Biochemist: The target is a STAS/SEC14 domain-containing protein from Xanthomonadales: MLAPTPPDPGLREFHLHGERSLGAAIDAVDTFLRTAVADGVRGVLVDVRGLGGFAPPDLAARAAMVRRFAAICGGRLHLAMLCPPHYLDEERFGVVMARGLGLEGAAFEDEAEARAWLAQSAGTR

The starting binder is a nanobody, numbered sequentially along its chain: QLQLVESGGGLVQAGGSMRLSCAASRNFANLRAGWHRQAPGKQRELVAKIYGSYISYADSVKGRFTISRDNTKNTVYLQMNSLKVEDTAVYYCAAKNFPYMVTYWGQGTQVTVSS

Backbone model:
Amino acid sequence: MLAPTPPDPGLREFHLHGERSLGAAIDAVDTFLRTAVADGVRGVLVDVRGLGGFAPPDLAARAAMVRRFAAICGGRLHLAMLCPPHYLDEERFGVVMARGLGLEGAAFEDEAEARAWLAQSAGTR
Amino acid sequence: QLQLVESGGGLVQAGGSMRLSCAASRNFANLRAGWHRQAPGKQRELVAKIYGSYISYADSVKGRFTISRDNTKNTVYLQMNSLKVEDTAVYYCAAKNFPYMVTYWGQGTQVTVSS
């Protein structure tokens, strides 16, 4: 790559760090998502790899989180969550994120895949 | 349910080439496709993955293996060149649906590289 591509103004990033409760982490993401929707942003990358202070959420907590974010985002923006592997429960998260909930989102451990997914989702596919 | 069927495996001499195919039962263009392998006594490991224009390889196969995809045929390929005995493994096709966080697996195809 000889020169960097300019940042896409339709995409926004939020990077959380530090020790905090799961509830505080969810509230921070909630606030960020509400702001992104209000500003008309097309897609967001939320990086939680630097978070600590809580055990991986169980199924009920994951379902509640997905419902909360789905209500904020609707179909208005794409959400890529960049997570440590221990937060990824592919079957449970996939079921909770089912298209019947209306969430245009996905979780990743690989930053390049997260960015590729956002770029592809913002396209005409 | 998405079904994945691998083909193209078999016996090949060291230094040789082989092409694996993975046919999907329906359109999977929006899914990440990939190949994993599991040698006897070892953990399953990622070999290559492709999602849109993003392609990634395990270090052990870079320069020798090429992943590619034909969305009109719902098929992903693994071209394996300069094969080594240590490439002997069962090779599995995988497709990952990011919105559902689900990975679909094929049943695997044996690749045996003889010295």

Where does it sit?

Structural biologist: Against a target helix bearing Glu113, Ala116, Trp117 and Gln120, extending over the strand around Phe108 to loop residue Leu88. Every structure and effect on binding here comes from computation rather than experiment. Each mutant is compared with the template, the best binder so far.

Biochemist: What does p.Tyr51Asp/p.Tyr54Arg/p.Met101Ile do?

Structural biologist: In CDR2, Tyr51 rests on the target's Ala116, Trp117 and Gln120, and Tyr54 hydrogen-bonds to its Asp110. In CDR3, Met101 touches target Leu88. Predicted binding is much weaker, with no reliable pose. Burying aspartate may be costly, but the edits aren't separated.

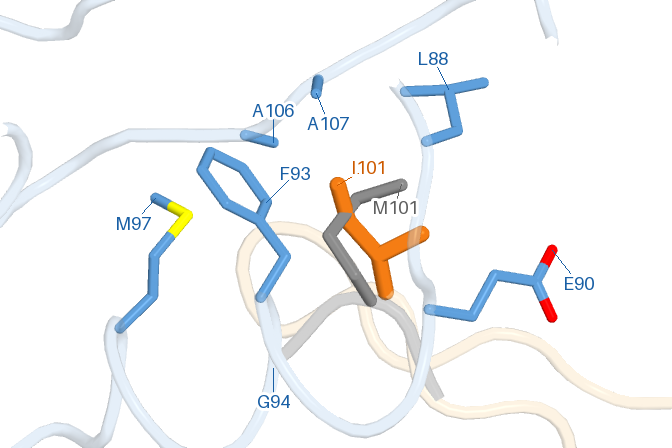
The p.Met101Ile edit overlaid on the template pose, old side chain gray and new orange, with target residues including Leu88 and Met97 blue. Dashes in these pictures mark polar contacts in a single prediction; the text counts only contacts that most of the models share.

Biochemist: And p.Arg32Tyr?

Structural biologist: Arg32 in CDR1 forms a salt bridge with target Glu113. The edit is predicted to diminish binding greatly. No convincing pose emerges, probably because neutral tyrosine cannot replace that charge pairing.

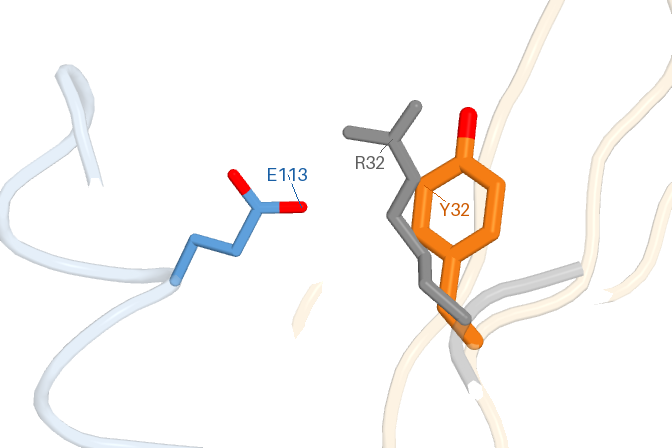
The p.Arg32Tyr edit beside target Glu113.

Biochemist: What about p.Met101Gly?

Structural biologist: That removes the side chain touching target Leu88. The modelled interaction gets weaker and the placement becomes uncertain, suggesting that nonpolar bulk is useful here.

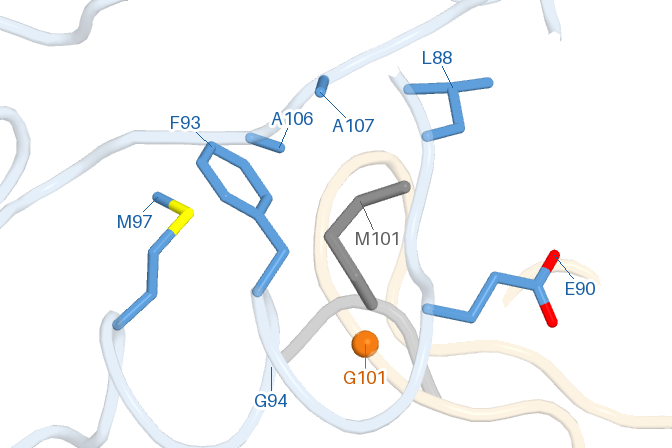
The p.Met101Gly edit overlaid on the template pose near target Leu88 and Met97.

Biochemist: How does p.Lys49Arg/p.Phe98Met/p.Tyr100Leu fare?

Structural biologist: Lys49 in CDR2 pairs with target Asp110 and Glu113. In CDR3, Phe98 lies against target Phe108, Glu113 and Trp117, and Tyr100 against target Arg99. Predicted binding is far weaker. Without a dependable pose, contacts cannot explain why.

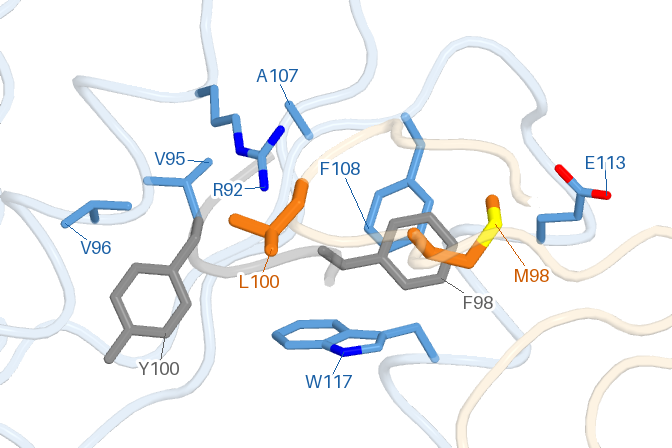
The p.Phe98Met/p.Tyr100Leu edits with target Val95, Phe108 and Trp117.

Biochemist: And p.Pro99Ser?

Structural biologist: Pro99 in CDR3 only grazes target Gly105 and Ala106. Serine is predicted to boost binding greatly, and this mutant becomes the template. Ser99 hydrogen-bonds to target Trp117, while binder Tyr54 and Met101 gain packing against target Asp110 and Val95, respectively. Replacing proline may both supply a polar partner and let the loop settle.

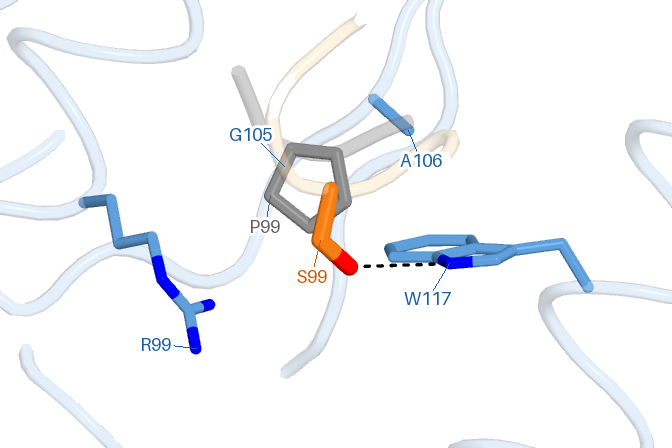
The p.Pro99Ser edit with target Gly105, Ala106 and Trp117.

Biochemist: What happens with p.Val102Lys?

Structural biologist: Val102 in CDR3 has no lasting target contact. Predicted binding is essentially unchanged, so the template stays. Lysine finds no steady partner either, which probably explains the indifference.

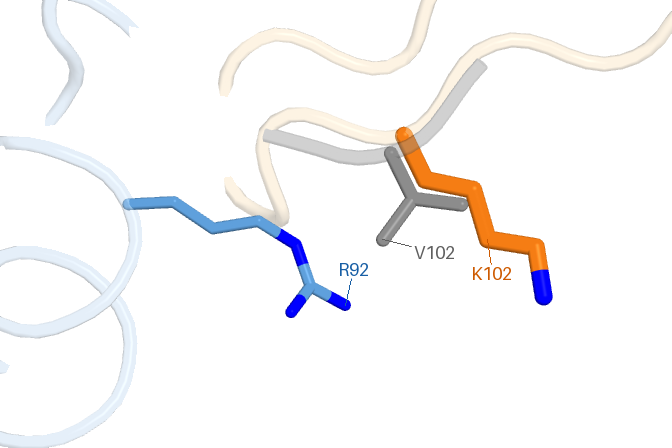
The p.Val102Lys edit with target Arg92.

Biochemist: What about p.Tyr51Arg/p.Gly52Leu/p.Ser99Thr?

Structural biologist: Binder Tyr51 covers the target helix, neighbouring Gly52 makes no consistent contact, and Ser99 bonds to target Trp117. The modelled interaction gets much weaker, leaving no trustworthy pose. Charge on the helix's nonpolar face could be responsible, as could crowding from the other edits.

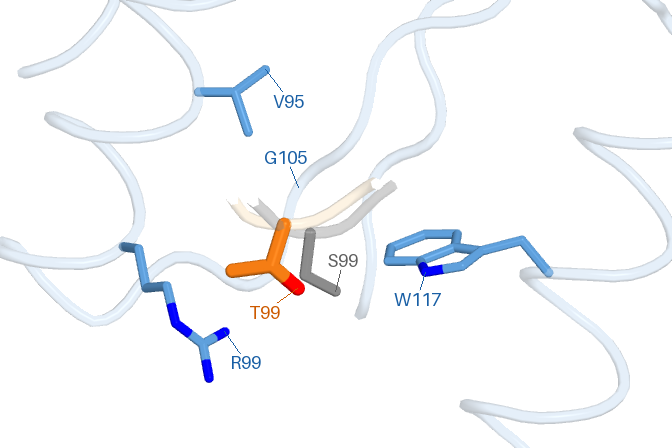
The p.Ser99Thr edit overlaid on the template pose near target Gly105 and Trp117.

Biochemist: And p.Phe98Leu?

Structural biologist: The binder's ring touches target Phe108, Glu113 and Trp117. Leucine is predicted to weaken binding sharply. It reaches only Trp117 of these, and binder Lys49 loses its salt bridge to target Asp110. The broader aromatic ring apparently fills this space better and steadies nearby contacts.

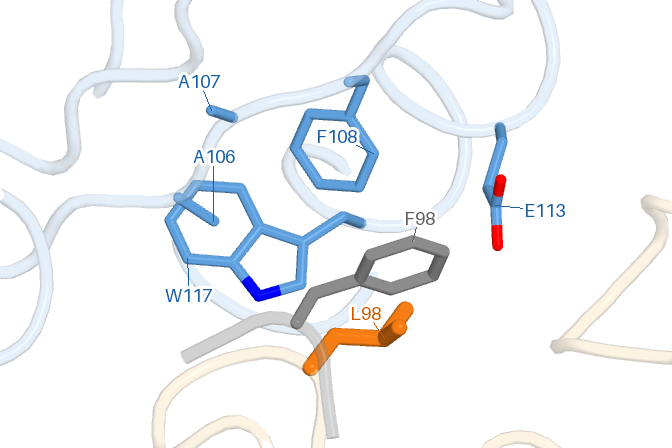
The p.Phe98Leu edit with target Phe108, Glu113 and Trp117.

Biochemist: How about p.Tyr51Met/p.Ser99Gln/p.Val102Gln?

Structural biologist: Binder Tyr51 and Ser99 both meet target Trp117, while Val102 has no regular partner. Predicted binding is weaker. Met51 retains target Ala116 and Trp117 but loses Gln120; Gln99 hydrogen-bonds to target Glu104 and leans on Trp117; Gln102 stays unengaged. Binder residues 49, 54 and 101 lose some packing, which may outweigh the gains.

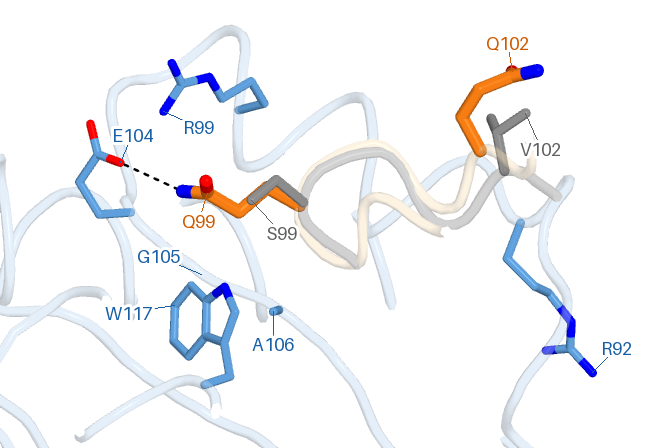
The p.Ser99Gln/p.Val102Gln edits with target Arg92, Glu104 and Trp117.

Biochemist: What does p.Tyr51Thr/p.Ser99Asp/p.Tyr100Leu do?

Structural biologist: The outgoing residues contact the target's helix face, Trp117 and Arg99, respectively. This mutant is predicted to diminish binding substantially. Thr51 hydrogen-bonds to target Glu113 but leaves Ala116 and Gln120, and binder Leu100 has no stable contact. Asp99 touches target Arg99 but also approaches target Glu104, so charge repulsion plausibly contributes.

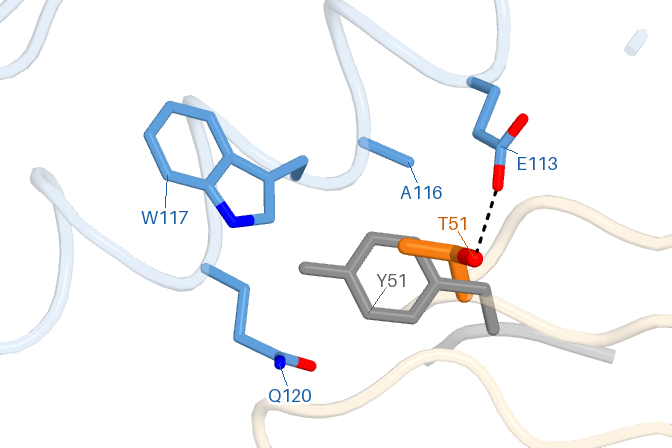
The p.Tyr51Thr edit with target Glu113, Ala116, Trp117 and Gln120.

Biochemist: And p.Tyr51Gln alone?

Structural biologist: Tyrosine spans target Ala116, Trp117 and Gln120. With glutamine, the modelled interaction gets far weaker and the pose is unresolved. This isolated edit suggests that the patch prefers a hydrophobic partner to a polar amide.

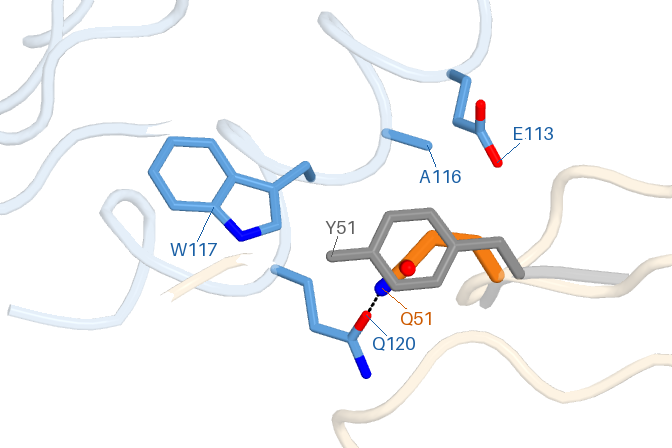
The p.Tyr51Gln edit with target Ala116, Trp117 and Gln120.

Biochemist: What about p.Asn30Ile/p.Tyr51Leu/p.Tyr54Val?

Structural biologist: In the template, CDR1's Asn30 just brushes target Gln120, Tyr51 lies on the target helix, and Tyr54 contacts target Asp110, Ala112 and Glu113. The combination is predicted to strengthen binding and becomes the template. Ile30 meets target Gln120 and Ser121; Leu51 meets target Glu113, Ala116 and Trp117; Val54 meets target Ala112 and Ala116.

The pose shifts: binder Phe98 gains a backbone-to-backbone hydrogen bond with target Ala107, while binder Lys49 releases target Asp110. Aliphatic side chains may fit the helix more snugly, though no single edit can be credited.

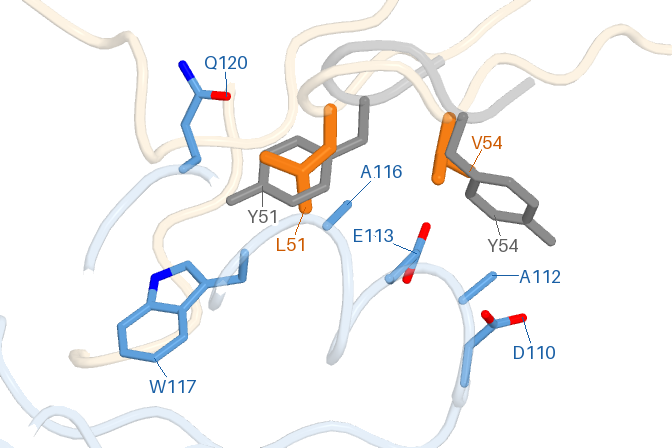
The p.Tyr51Leu/p.Tyr54Val edits with target Ala112, Ala116 and Trp117.

Biochemist: How does p.Lys49His/p.Asn97Tyr/p.Met101Leu fare?

Structural biologist: Lys49 pairs with target Glu113, CDR3's Asn97 skims target Leu103, and Met101 touches target Leu88 and Gly94. Predicted binding is much weaker, with no reliable placement. Mostly neutral histidine would probably sacrifice the salt bridge, although the other edits could matter.

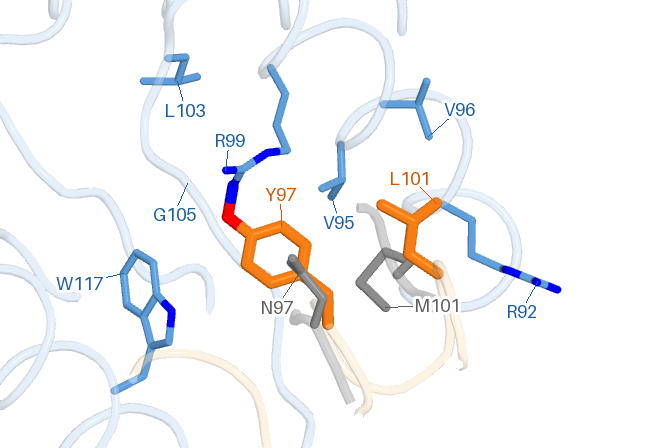
The p.Asn97Tyr/p.Met101Leu edits with target Val95, Leu103 and Trp117.

Biochemist: And p.Lys49Arg/p.Phe98Asn/p.Tyr100His?

Structural biologist: Besides Lys49's salt bridge, this involves Phe98's contacts with target Ala107 and Phe108, and Tyr100's with target Ala98 and Leu103. The edits are predicted to weaken binding greatly. No clear pose results; losing the phenyl ring is one plausible cause.

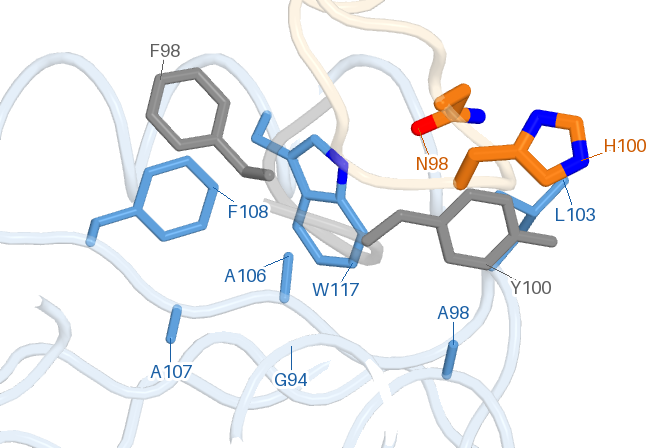
The p.Phe98Asn/p.Tyr100His edits overlaid on the template pose near target Ala98, Leu103 and Phe108.

Biochemist: What happens with p.Ile30Leu/p.Tyr100Met/p.Met101Leu?

Structural biologist: Ile30 sits against target Gln120 and Ser121, Tyr100 against target Ala98 and Leu103, and Met101 against target Leu88 and Gly94. The modelled interaction gets stronger, making this the template. Leu30 keeps the same partners, and Met100 touches the target only lightly. Leu101 nestles among target Leu88, Phe93, Gly94, Met97 and Ala107. Filling that hydrophobic pocket may explain the gain, but the same leucine appeared in a losing combination, so context matters.

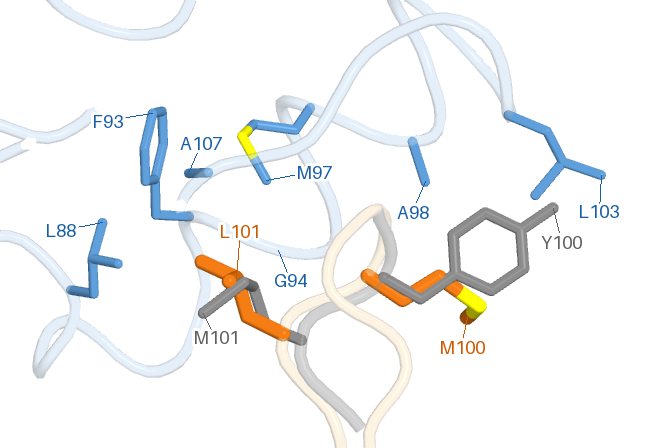
The p.Tyr100Met/p.Met101Leu edits with target Leu88, Phe93, Met97 and Ala98.

Biochemist: How about p.Ala29Ile/p.Leu30Ala/p.Leu101Ala?

Structural biologist: In CDR1, Ala29's backbone hydrogen-bonds to target Gln120, with Leu30 packed alongside; binder Leu101 occupies the pocket. Predicted binding is far weaker. Ile29 and Ala30 still touch target Gln120, but Ala101 scarcely reaches the target, and binder Phe98 and Ser99 lose their hydrogen bonds to the target strand. Emptying the pocket may unseat CDR3.

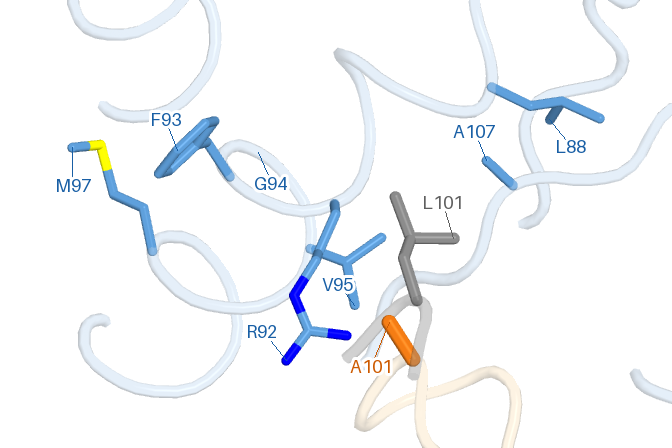
The p.Leu101Ala edit with target Leu88, Phe93 and Met97.

Biochemist: And p.Lys49Arg/p.Leu51Arg/p.Phe98Tyr?

Structural biologist: The outgoing residues engage the target's Glu113, helix face and strand, respectively. This mutant is predicted to diminish binding severely, and its pose is uncertain. Arginine may suit the nonpolar patch poorly, but the three effects cannot be disentangled.

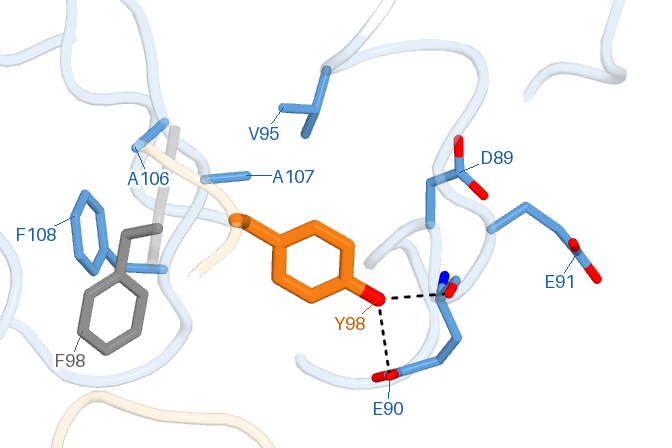
The p.Phe98Tyr edit with target Ala107 and Phe108.

Biochemist: Which design comes out best overall?

Structural biologist: The one carrying p.Asn30Leu/p.Tyr51Leu/p.Tyr54Val/p.Pro99Ser/p.Tyr100Met/p.Met101Leu. Its predicted binding is far stronger than the starting binder's, and its interface is modelled with confidence.

Its sequence is: QLQLVESGGGLVQAGGSMRLSCAASRNFALLRAGWHRQAPGKQRELVAKILGSVISYADSVKGRFTISRDNTKNTVYLQMNSLKVEDTAVYYCAAKNFSMLVTYWGQGTQVTVSS

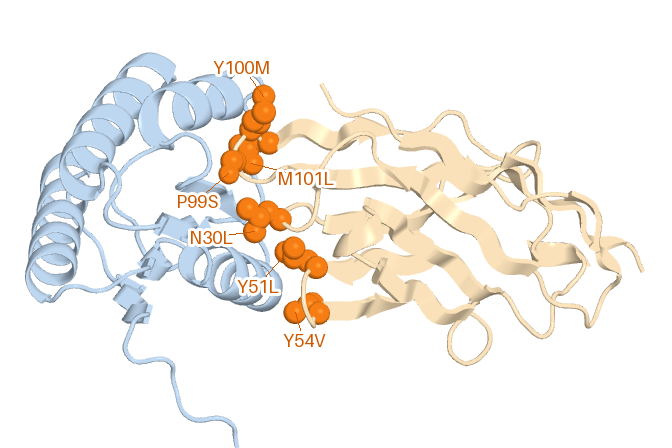
The whole final complex, target pale blue and binder pale orange, with side chains that differ from the start as orange spheres.

Biochemist: So what does this target want from a binder?

Structural biologist: The predictions favor aliphatic side chains along the target helix, supplied together by binder Leu30, Leu51 and Val54, with binder Arg32 and Lys49 providing positive charge for target Glu113. In CDR3, they favor phenylalanine at 98 against target Phe108, a small serine at 99 that ends up hydrogen-bonding to target Gly105's backbone, and leucine at 101 in the pocket beside target Leu88. Binder positions 100 and 102 appear to carry little of the final interface.

They disfavor replacing binder Arg32 with tyrosine, trading Phe98 for leucine, putting polar glutamine at 51 or stripping the side chain from 101. Charged residues at 51, aspartate at 99 and replacements for Lys49 also look best avoided, though that evidence comes only from combined edits.